A lone tyrosine is the only aromatic residue in this site on Drosophila melanogaster PDZ domain-containing protein 8 (Pdzd8), a largely helical surface mixing aliphatic, polar and charged side chains.

Target sequence: HQESLRRASALVSLNFVMQFLFHEFKNSNRVRKWFYRKLSIELDELISKTTTGKLLDKLTIKELELGDQFPDVKSLSVHNVELDKDEQRIENLDLLLDINYVGNFTTSIDADMVLGKKGSITLRVKQLSGMARLQFTRKPYTHWSISFLGDPELILDIESKYQGRQMQSNITNLISNQIRKAVRRKHTLPNYKLRYKP

Starting antibody Fv: VH: QVQLVQSGAEVKKPGASVKVSCKASGGTFSSYAIHWVRQAPGQGLEWIGWIIPLFGIANYNQKFKNRVTMTRDTSTSTAYMELSRLRSEDTAVYYCARGSYTDSGYEYFDYWGQGTTLTVSS VL: DIQMTQSPSSLSASVGDRVTITCKASQSVSYKGDSYMNWYQQKPGKAPKLLIYAASSLQSGVPSRFSGSGSGTDFTLTISPVQAEDFATYYCQQSYEDPYTFGAGTKLELK

The predicted pose of the binder on its target:
């Protein structure tokens, strides 16, 4: 009972600090450029790996808004810690986090298609929640990664347009489902090199 | 009232190709995924893939990826599936079906073509 | 690939009976209370016809004697009361992940 209350207090403090840092830095040019680069890499991979890419001339991230909240951490535990031979450095650190995100991350992507056709998608993440694994490892190289252990709860608002007109709901629903399937297909998000170089 | 009308039966030799058509009428064509499903004699149903006619985007079951091509002609509201390097195992009835999605992302096949019988024999 | 196992492979029933057909997926096809399971009816020489989508939602124009239930890996199609026109083969189908897969079918034969 008291141990449960102490853990709850620590999580409240953690969440407060994270929300504070998020609001202090979410509009920084550096943070926004990082997200633009990351999203651009995922879009380029989509184009190169699908038949869809043959119809697309260019994808442009028109808007990127990080939203109004940082993910809320409902629980945090250390799953595994490994040290090097000299026990001076962490070789591997596994954290399990139960997260709930309702911060309305929003991105708008314009598609220039063949024959001068134009499309656009505005995606808003209304909810992303689940048990996530946050791993630090030095092998094969030093990086962080994050992935969900099972299918996360993912609720998306999608608006899509073709030639300036809103697409029919069936197409928007198809796009939403393909995004959801892509997330489910990889139970693990792409590995992130969460490295800060001044 | 949506109807899907497919091309007629085909007889082919191993190694050949077949192209099956699926013409839609009575509803919106370009914004619905057209799925292809086959059924070998006395067997169950096997999903081949889909195409979105509006964009010409196709997605294939990996089993068929190197042998199947899906295309469309939006001016005639017709979807096509071409299967190459035919084998005797490809003998089946080939169906086109319209895929519908709900707001929650449920996909189901609400309208089906009458089927096209393909026989592959020496 | 998600395997769909239907049982029984065939069954006989009289008009007026209640019949139950089951479908078991090799892994969950449900997510946060949503189940990606459809049921189709196919009569000899005809294309399949959608009966149930989302495990329990009745397609427009389908008689209310058809009902679906289940979640996770276990799903059920119930026909009550069976009518003479219900003689057919019934297939379950998951739309949870690619490739979409169907059960092997359950043949309902009227006595």
């Amino acid at each position: 009972h008291q141990e449960s209350l102490r853990r709850a207090s620590a999580l409240v403090s953690l969440n407060f600090v994270m929300q504070f840092l998020f609001h202090e830095f979410k509009n920084s040019n550096r943070v926004r450029k990082w997200f633009y680069r990351k999203l651009s890499i995922e879009l380029d991979e989509l184009i190169s790996k699908t038949t869809t890419g043959k119809l697309l001339d260019k994808l442009t991230i028109k808007e990127l808004e990080l939203g109004d909240q940082f993910p809320d951490v409902k629980s945090l535990s250390v799953h595994n810690v490994e040290l090097d031979k000299d026990e001076q450095r962490i070789e591997n650190l596994d954290l399990l986090l139960d997260i709930n995100y309702v911060g309305n991350f929003t991105t708008s992507i314009d598609a220039d298609m063949v024959l001068g056709k134009k499309g656009s998608i505005t995606l808003r993440v209304k909810q992303l929640s689940g048990m996530a694994r946050l791993q630090f490892t030095r092998k094969p190289y030093t990086h962080w990664s994050i992935s969900f252990l099972g299918d996360p709860e993912l609720i998306l608002d999608i608006e899509s347009k073709y030639q300036g007109r809103q697409m029919q709901s069936n197409i928007t629903n198809l796009i939403s489902n393909q995004i959801r399937k892509a997330v489910r297909r990889k139970h693990t998000l792409p590995n992130y090199k969460l490295r800060y170089k001044p | 009232q949506v109807q899907l009308v497919q091309s007629g039966a085909e007889v082919k030799k191993p190694g050949a190709s077949v192209k099956v058509s699926c013409k839609a009428s009575g509803g919106t064509f370009s914004s619905y995924a057209i799925h292809w499903v086959r059924q070998a004699p006395g067997q169950g149903l096997e999903w081949i893939g889909w195409i979105i006619p509006l964009f010409g985007i196709a997605n294939y079951n990996q089993k068929f990826k190197n042998r199947v091509t899906m295309t469309r002609d939006t001016s005639t509201s017709t979807a096509y599936m071409e299967l190459s390097r035919l084998r005797s195992e490809d003998t089946a009835v080939y169906y086109c079906a319209r895929g519908s999605y709900t707001d929650s992302g449920y996909e189901y096949f609400d309208y089906w073509g009458q089927g096209t019988t393909l026989t592959v024999s020496s | 690939d998600i395997q769909m196992t239907q049982s029984p492979s065939s069954l006989s029933a009289s008009v007026g009976d209640r019949v139950t057909i089951t479908c078991k997926a090799s892994q969950s096809v449900s997510y946060k209370g949503d189940s990606y399971m459809n049921w189709y009816q196919q009569k000899p020489g005809k294309a399949p016809k959608l009966l149930i989508y989302a495990a329990s939602s009745l397609q427009s124009g389908v008689p209310s004697r058809f009902s679906g239930s289940g979640s996770g890996t276990d799903f059920t199609l119930t026909i009550s009361p069976v009518q003479a026109e219900d003689f057919a083969t019934y297939y379950c189908q998951q739309s949870y992940e690619d490739p979409y897969t169907f059960g092997a079918g359950t043949k309902l034969e009227l006595k």

Binder residues are marked HC (heavy chain) or LC (light chain) and numbered sequentially along each chain; unmarked residues belong to the target. All structures and outcomes here are computed predictions, not measurements.

## Variant 1

What does HC S31N/W50Y with LC K32S/E97D do to the starting design?

Result: Predicted affinity increases greatly, making this the current lead. The starting design cannot be placed reliably, whereas HC N31 now hydrogen-bonds to Q168, HC Y50 does so to Q178, and LC D97 forms a salt bridge with R185. Removing a lysine may also suit this basic site, but no substitution is isolated.

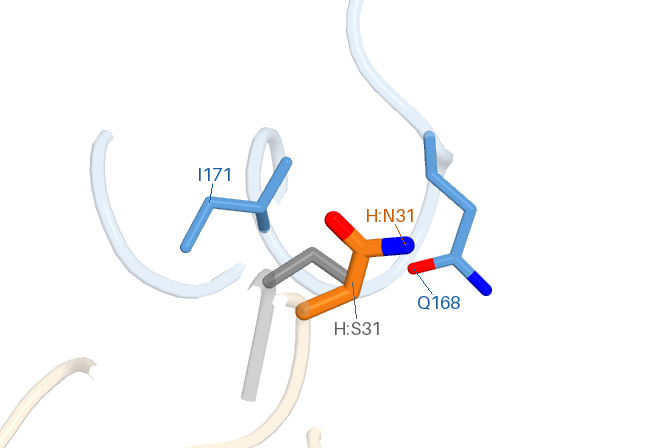
HC S31N with Q168 and I171, showing the old side chain in gray, the new in orange and target residues in blue. These views use one predicted model apiece and draw its polar contacts as dashes; the text follows the consensus of the predictions, so the two can differ.

## Variant 2

How does HC L54F/T102S/D103Y fare?

Result: It ranks far worse. In the current lead, HC L54 rests against Y162 and HC T102 has a backbone hydrogen bond with N173, which HC D103 grazes. The variant has no dependable pose, possibly because the added rings crowd the interface.

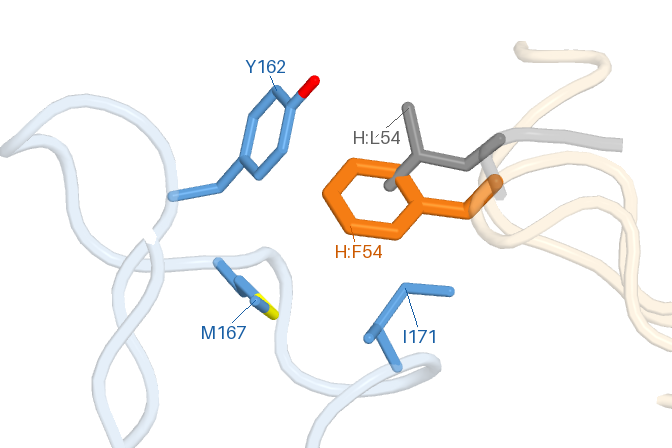
HC L54F with Y162, M167 and I171.

## Variant 3

Does adding a hydroxyl through HC A58S matter?

Result: The substitution is predicted to be neutral and is dropped. Alanine and serine both merely brush T51 from CDR-H2, so the hydroxyl apparently finds no useful partner.

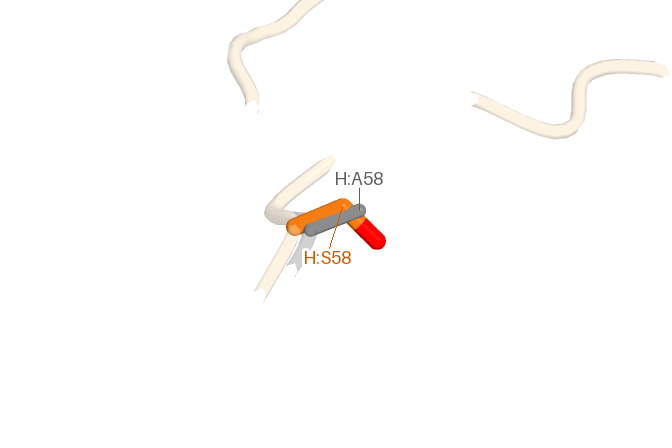
HC A58S, with no target residue close enough to draw.

## Variant 4

What happens when HC I57L moves a side-chain branch in CDR-H2?

Result: Predicted affinity is essentially unchanged, and the current lead stays. Leucine keeps isoleucine's contact with L55 but loses T52. Elsewhere HC F55 gains M113, perhaps offsetting lost polar contacts.

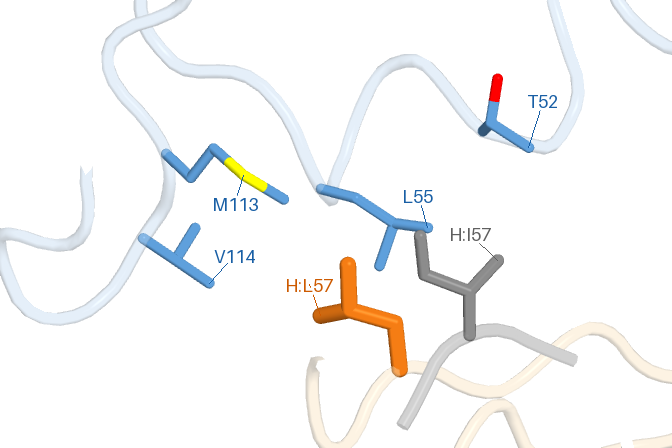
HC I57L with T52, L55, M113 and V114.

## Variant 5

What follows from HC F55W/D103S?

Result: The modelled interface improves, and both substitutions are kept. In CDR-H2, tryptophan retains phenylalanine's contacts with Y162, M167 and I171 and trades I175 for L55; its broad ring plausibly suits this hydrophobic patch. HC residue 103 still only grazes N173, while LC D34 gains a salt bridge with R180. Neither substitution can be credited alone.

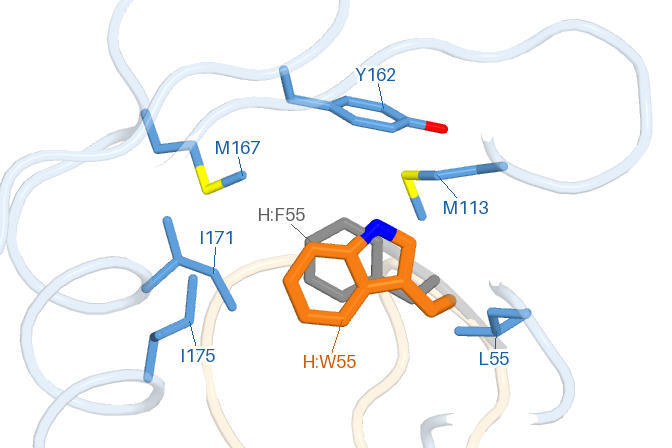
HC F55W with L55, M113, Y162, M167, I171 and I175.

## Variant 6

How does HC Y111V with LC S30R compare?

Result: It ranks about level and is set aside. HC residue 111 has no lasting target contact in either form. In CDR-L1, arginine only skims D151, as serine does, despite its complementary charge.

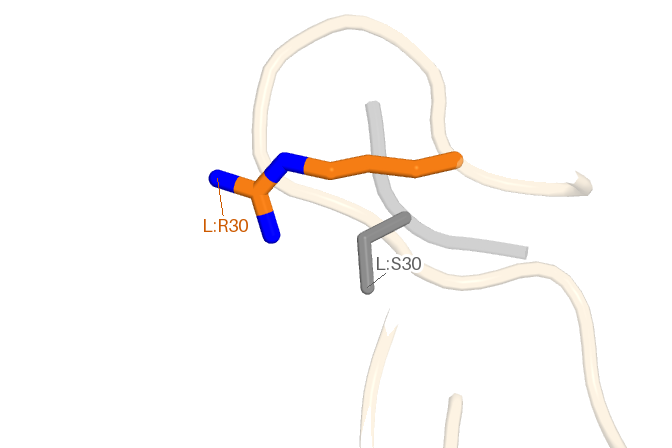
LC S30R, with no target residue close enough to draw.

## Variant 7

What does HC L54I/A58P do in CDR-H2?

Result: The pair is predicted to be strongly deleterious. HC L54 lies against I171 in the current lead and HC A58 brushes T51, but the variant cannot be positioned with confidence. Isoleucine and proline both restrict the backbone, which may matter in this particular background.

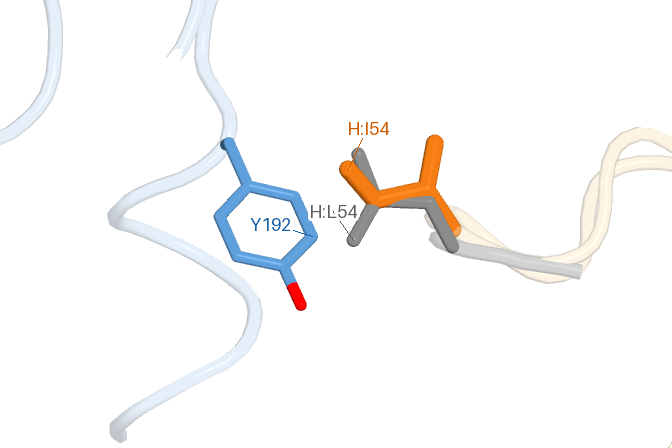
HC L54I with Y192, the old binder overlaid on the new pose.

## Variant 8

Where does HC N31S with LC Y31W/S95N rank?

Result: It ranks better and becomes the current lead. Tyrosine at LC position 31 contacts D151, P152 and R184; tryptophan spreads across P152, L154, R180, V183 and R184 and hydrogen-bonds to T188. The restored HC S31 hydrogen-bonds to Q168, while LC N95 just reaches R184. The larger ring probably helps by covering nonpolar surface, including arginine stems, though it is not tested alone.

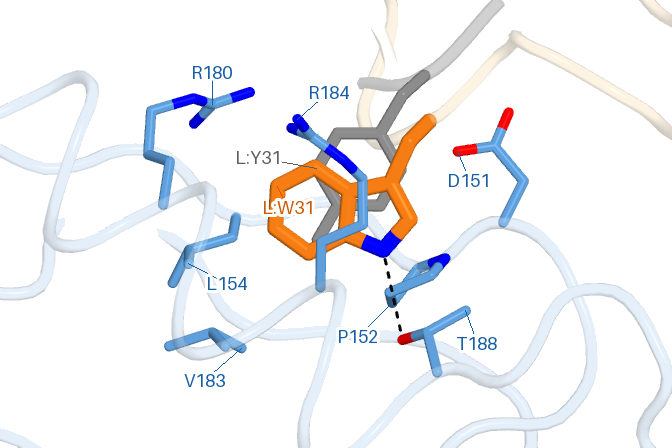
LC Y31W with D151, P152, L154, R180, V183, R184 and T188.

## Variant 9

What is the effect of HC S31Y/I57Y/S100L with LC D97Q?

Result: Predicted affinity decreases sharply. Uncharged LC Q97 loses the salt bridge with R185, and HC Y31 loses serine's hydrogen bond to Q168. HC Y57 gains hydrogen bonds to T51 and T52, while HC residue 100 stays marginal beside N170. The losses may contribute, as may repulsion between HC K65 and the target's K54.

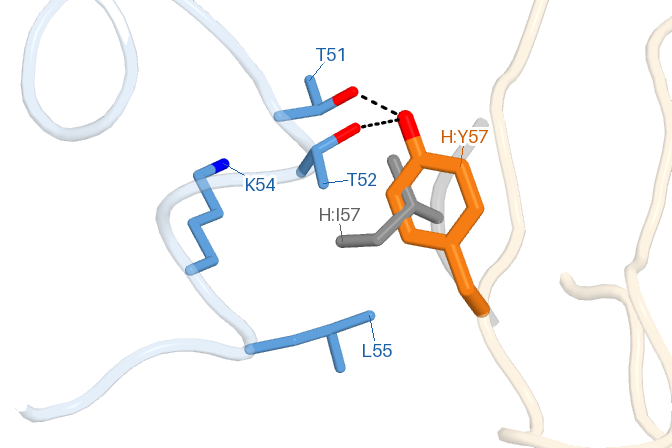
HC I57Y with T51, T52, K54 and L55.

## Variant 10

How does the design respond to HC W55S/Y101N with LC Y96S?

Result: The modelled interface deteriorates severely, leaving no reliable pose. In the current lead, HC W55 covers L55, M113, I171 and I175, HC Y101 lies along N173, L174 and N177, and LC Y96 meets R184. Small polar side chains probably cannot replace this aromatic packing, though each one's share is unknown.

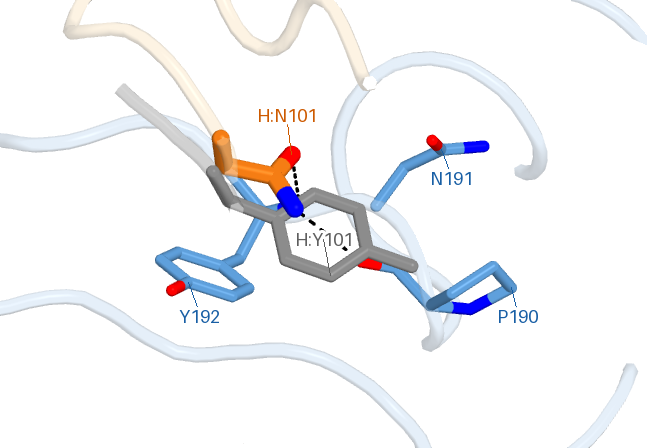
HC Y101N with P190, N191 and Y192, the old binder overlaid on the new pose.

## Variant 11

What comes of combining HC A33V/L54I/A58P/S103D with LC S30R?

Result: Predicted affinity is slightly higher, and all these substitutions carry forward. HC V33 packs against L174, which alanine scarcely reaches, and LC R30 now forms a salt bridge with D151. HC I54 and HC P58 engage less than their predecessors, and HC D103 remains peripheral. Variant 7's damaging pair is tolerated here, so its effect seems to depend on context.

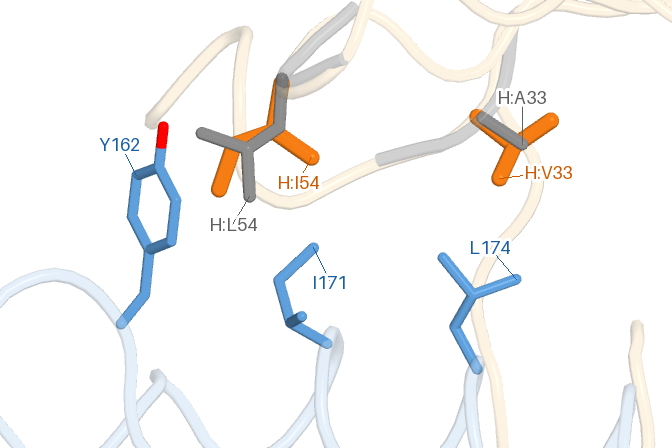
HC L54I and HC A33V with Y162, I171 and L174.

## Variant 12

Does HC D103S with LC W31F shift the ranking?

Result: It hardly moves, and the current lead stands. Phenylalanine loses T188 but preserves the packing on P152, L154, R180, V183 and R184, suggesting that the T188 hydrogen bond is dispensable. HC residue 103 again only grazes N173.

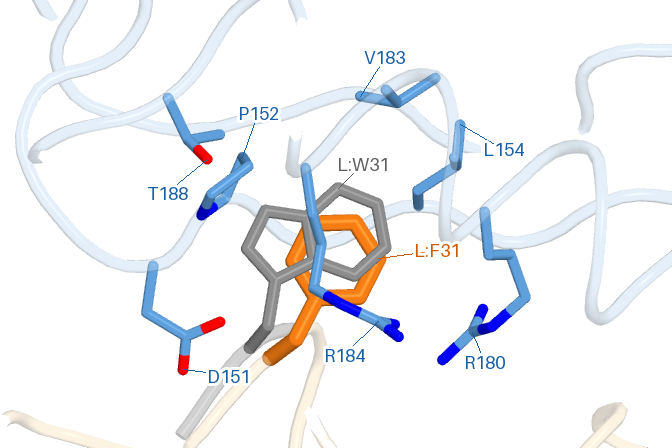
LC W31F with D151, P152, L154, R180, V183, R184 and T188.

## Variant 13

What about HC I57F/D103S?

Result: The pair is predicted to be neutral and is not kept. Phenylalanine meets T52 and L55 just as isoleucine does, and serine, like aspartate, has little contact with N173.

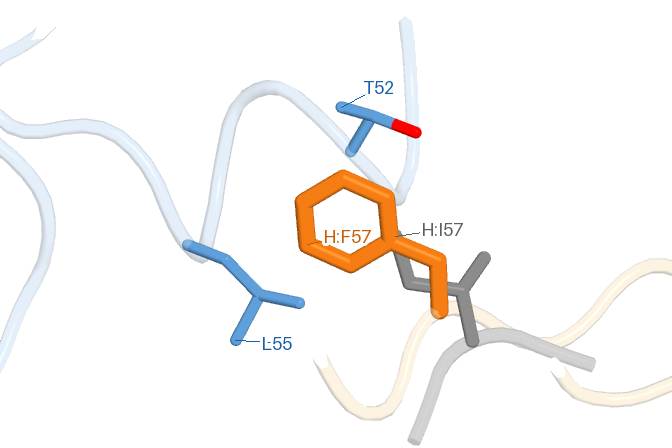
HC I57F with T52 and L55.

## Variant 14

How does LC N95Y in CDR-L3 fare?

Result: Predicted affinity is lower. Asparagine skims R184, and tyrosine adds only a faint touch on K181. HC S31 loses its Q168 hydrogen bond and HC I57 loses T52, although other heavy-chain contacts form. The bulkier residue may shift the pose; its own contacts do not explain the decline.

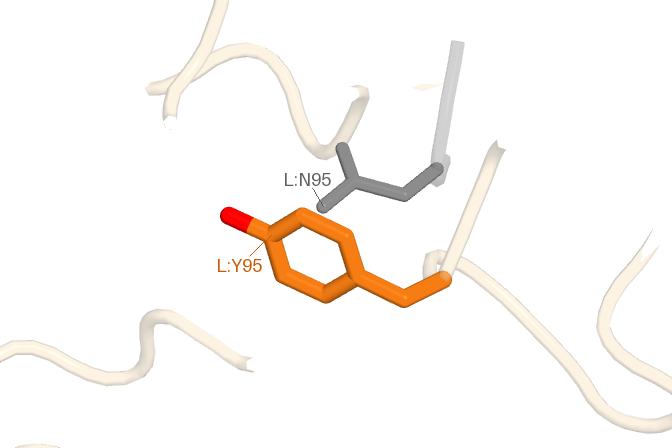
LC N95Y, with no target residue close enough to draw.

## Variant 15

What does HC I57F do alone?

Result: It ranks about the same, so isoleucine stays. The ring extends the packing from T52 and L55 to L56 and M113, but wider contact brings no predicted gain.

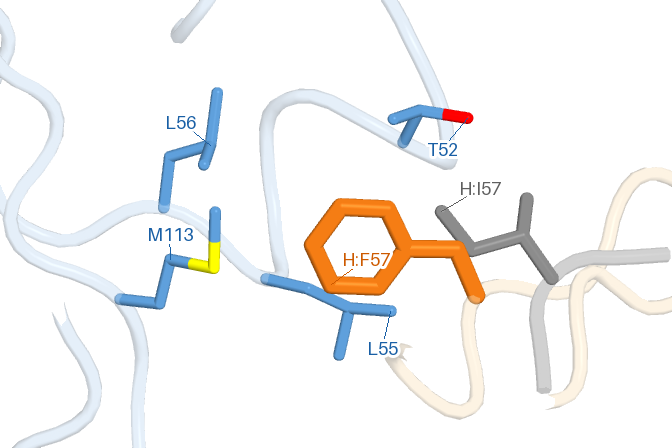
HC I57F with T52, L55, L56 and M113.

## Variant 16

What happens when HC W55F restores the original ring?

Result: Predicted affinity holds steady, and the current lead is retained. Phenylalanine keeps M167 and exchanges I171 and I175 for Y162, while HC I54 picks up I171. Either aromatic appears adequate, which cautions against attributing variant 5's gain to tryptophan alone.

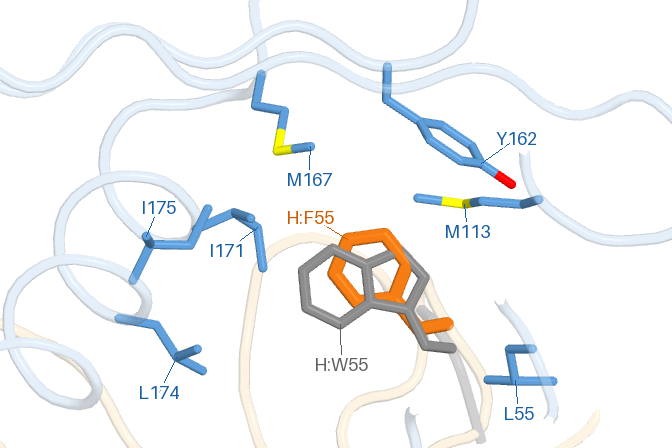
HC W55F with L55, M113, Y162, M167, I171, L174 and I175.

## What does this target want?

The best design is variant 11, which differs from the start by HC A33V/W50Y/L54I/F55W/A58P and LC S30R/Y31W/K32S/S95N/E97D. It ranks far better than the start, and its predicted interface is moderately confident.

Final sequence: VH: QVQLVQSGAEVKKPGASVKVSCKASGGTFSSYVIHWVRQAPGQGLEWIGYIIPIWGIPNYNQKFKNRVTMTRDTSTSTAYMELSRLRSEDTAVYYCARGSYTDSGYEYFDYWGQGTTLTVSS VL: DIQMTQSPSSLSASVGDRVTITCKASQSVRWSGDSYMNWYQQKPGKAPKLLIYAASSLQSGVPSRFSGSGSGTDFTLTISPVQAEDFATYYCQQNYDDPYTFGAGTKLELK

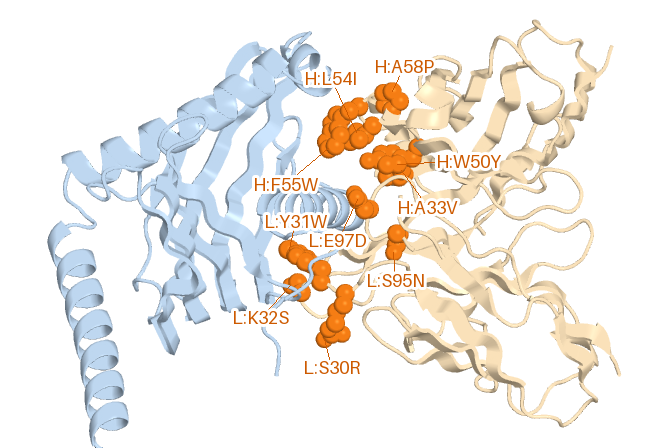
The final complex, with the target pale blue, the binder pale orange and side chains that differ from the start as orange spheres.

The predictions favor hydrophobic heavy-chain residues: tryptophan or phenylalanine at HC 55 near M167, isoleucine, leucine or phenylalanine at HC 57 against L55, and HC V33, HC I52 and HC Y101 around L174. HC S31 adds a hydrogen bond to Q168.

In the light chain, they favor an aromatic at LC 31 between P152 and R184, alongside a small polar LC S32, with LC Y36 and LC Y96 against R184. Charges are complementary: LC D34, LC D97 and LC D98 face the basic stretch of R180, K181 and R185, while LC R30 pairs with D151.

The predictions disfavor tyrosine at LC 95. With less certainty, because the substitutions come in groups, they also argue against replacing interface aromatics with small polar residues, neutralizing LC D97, or adding rings at HC 31, HC 54 and HC 103.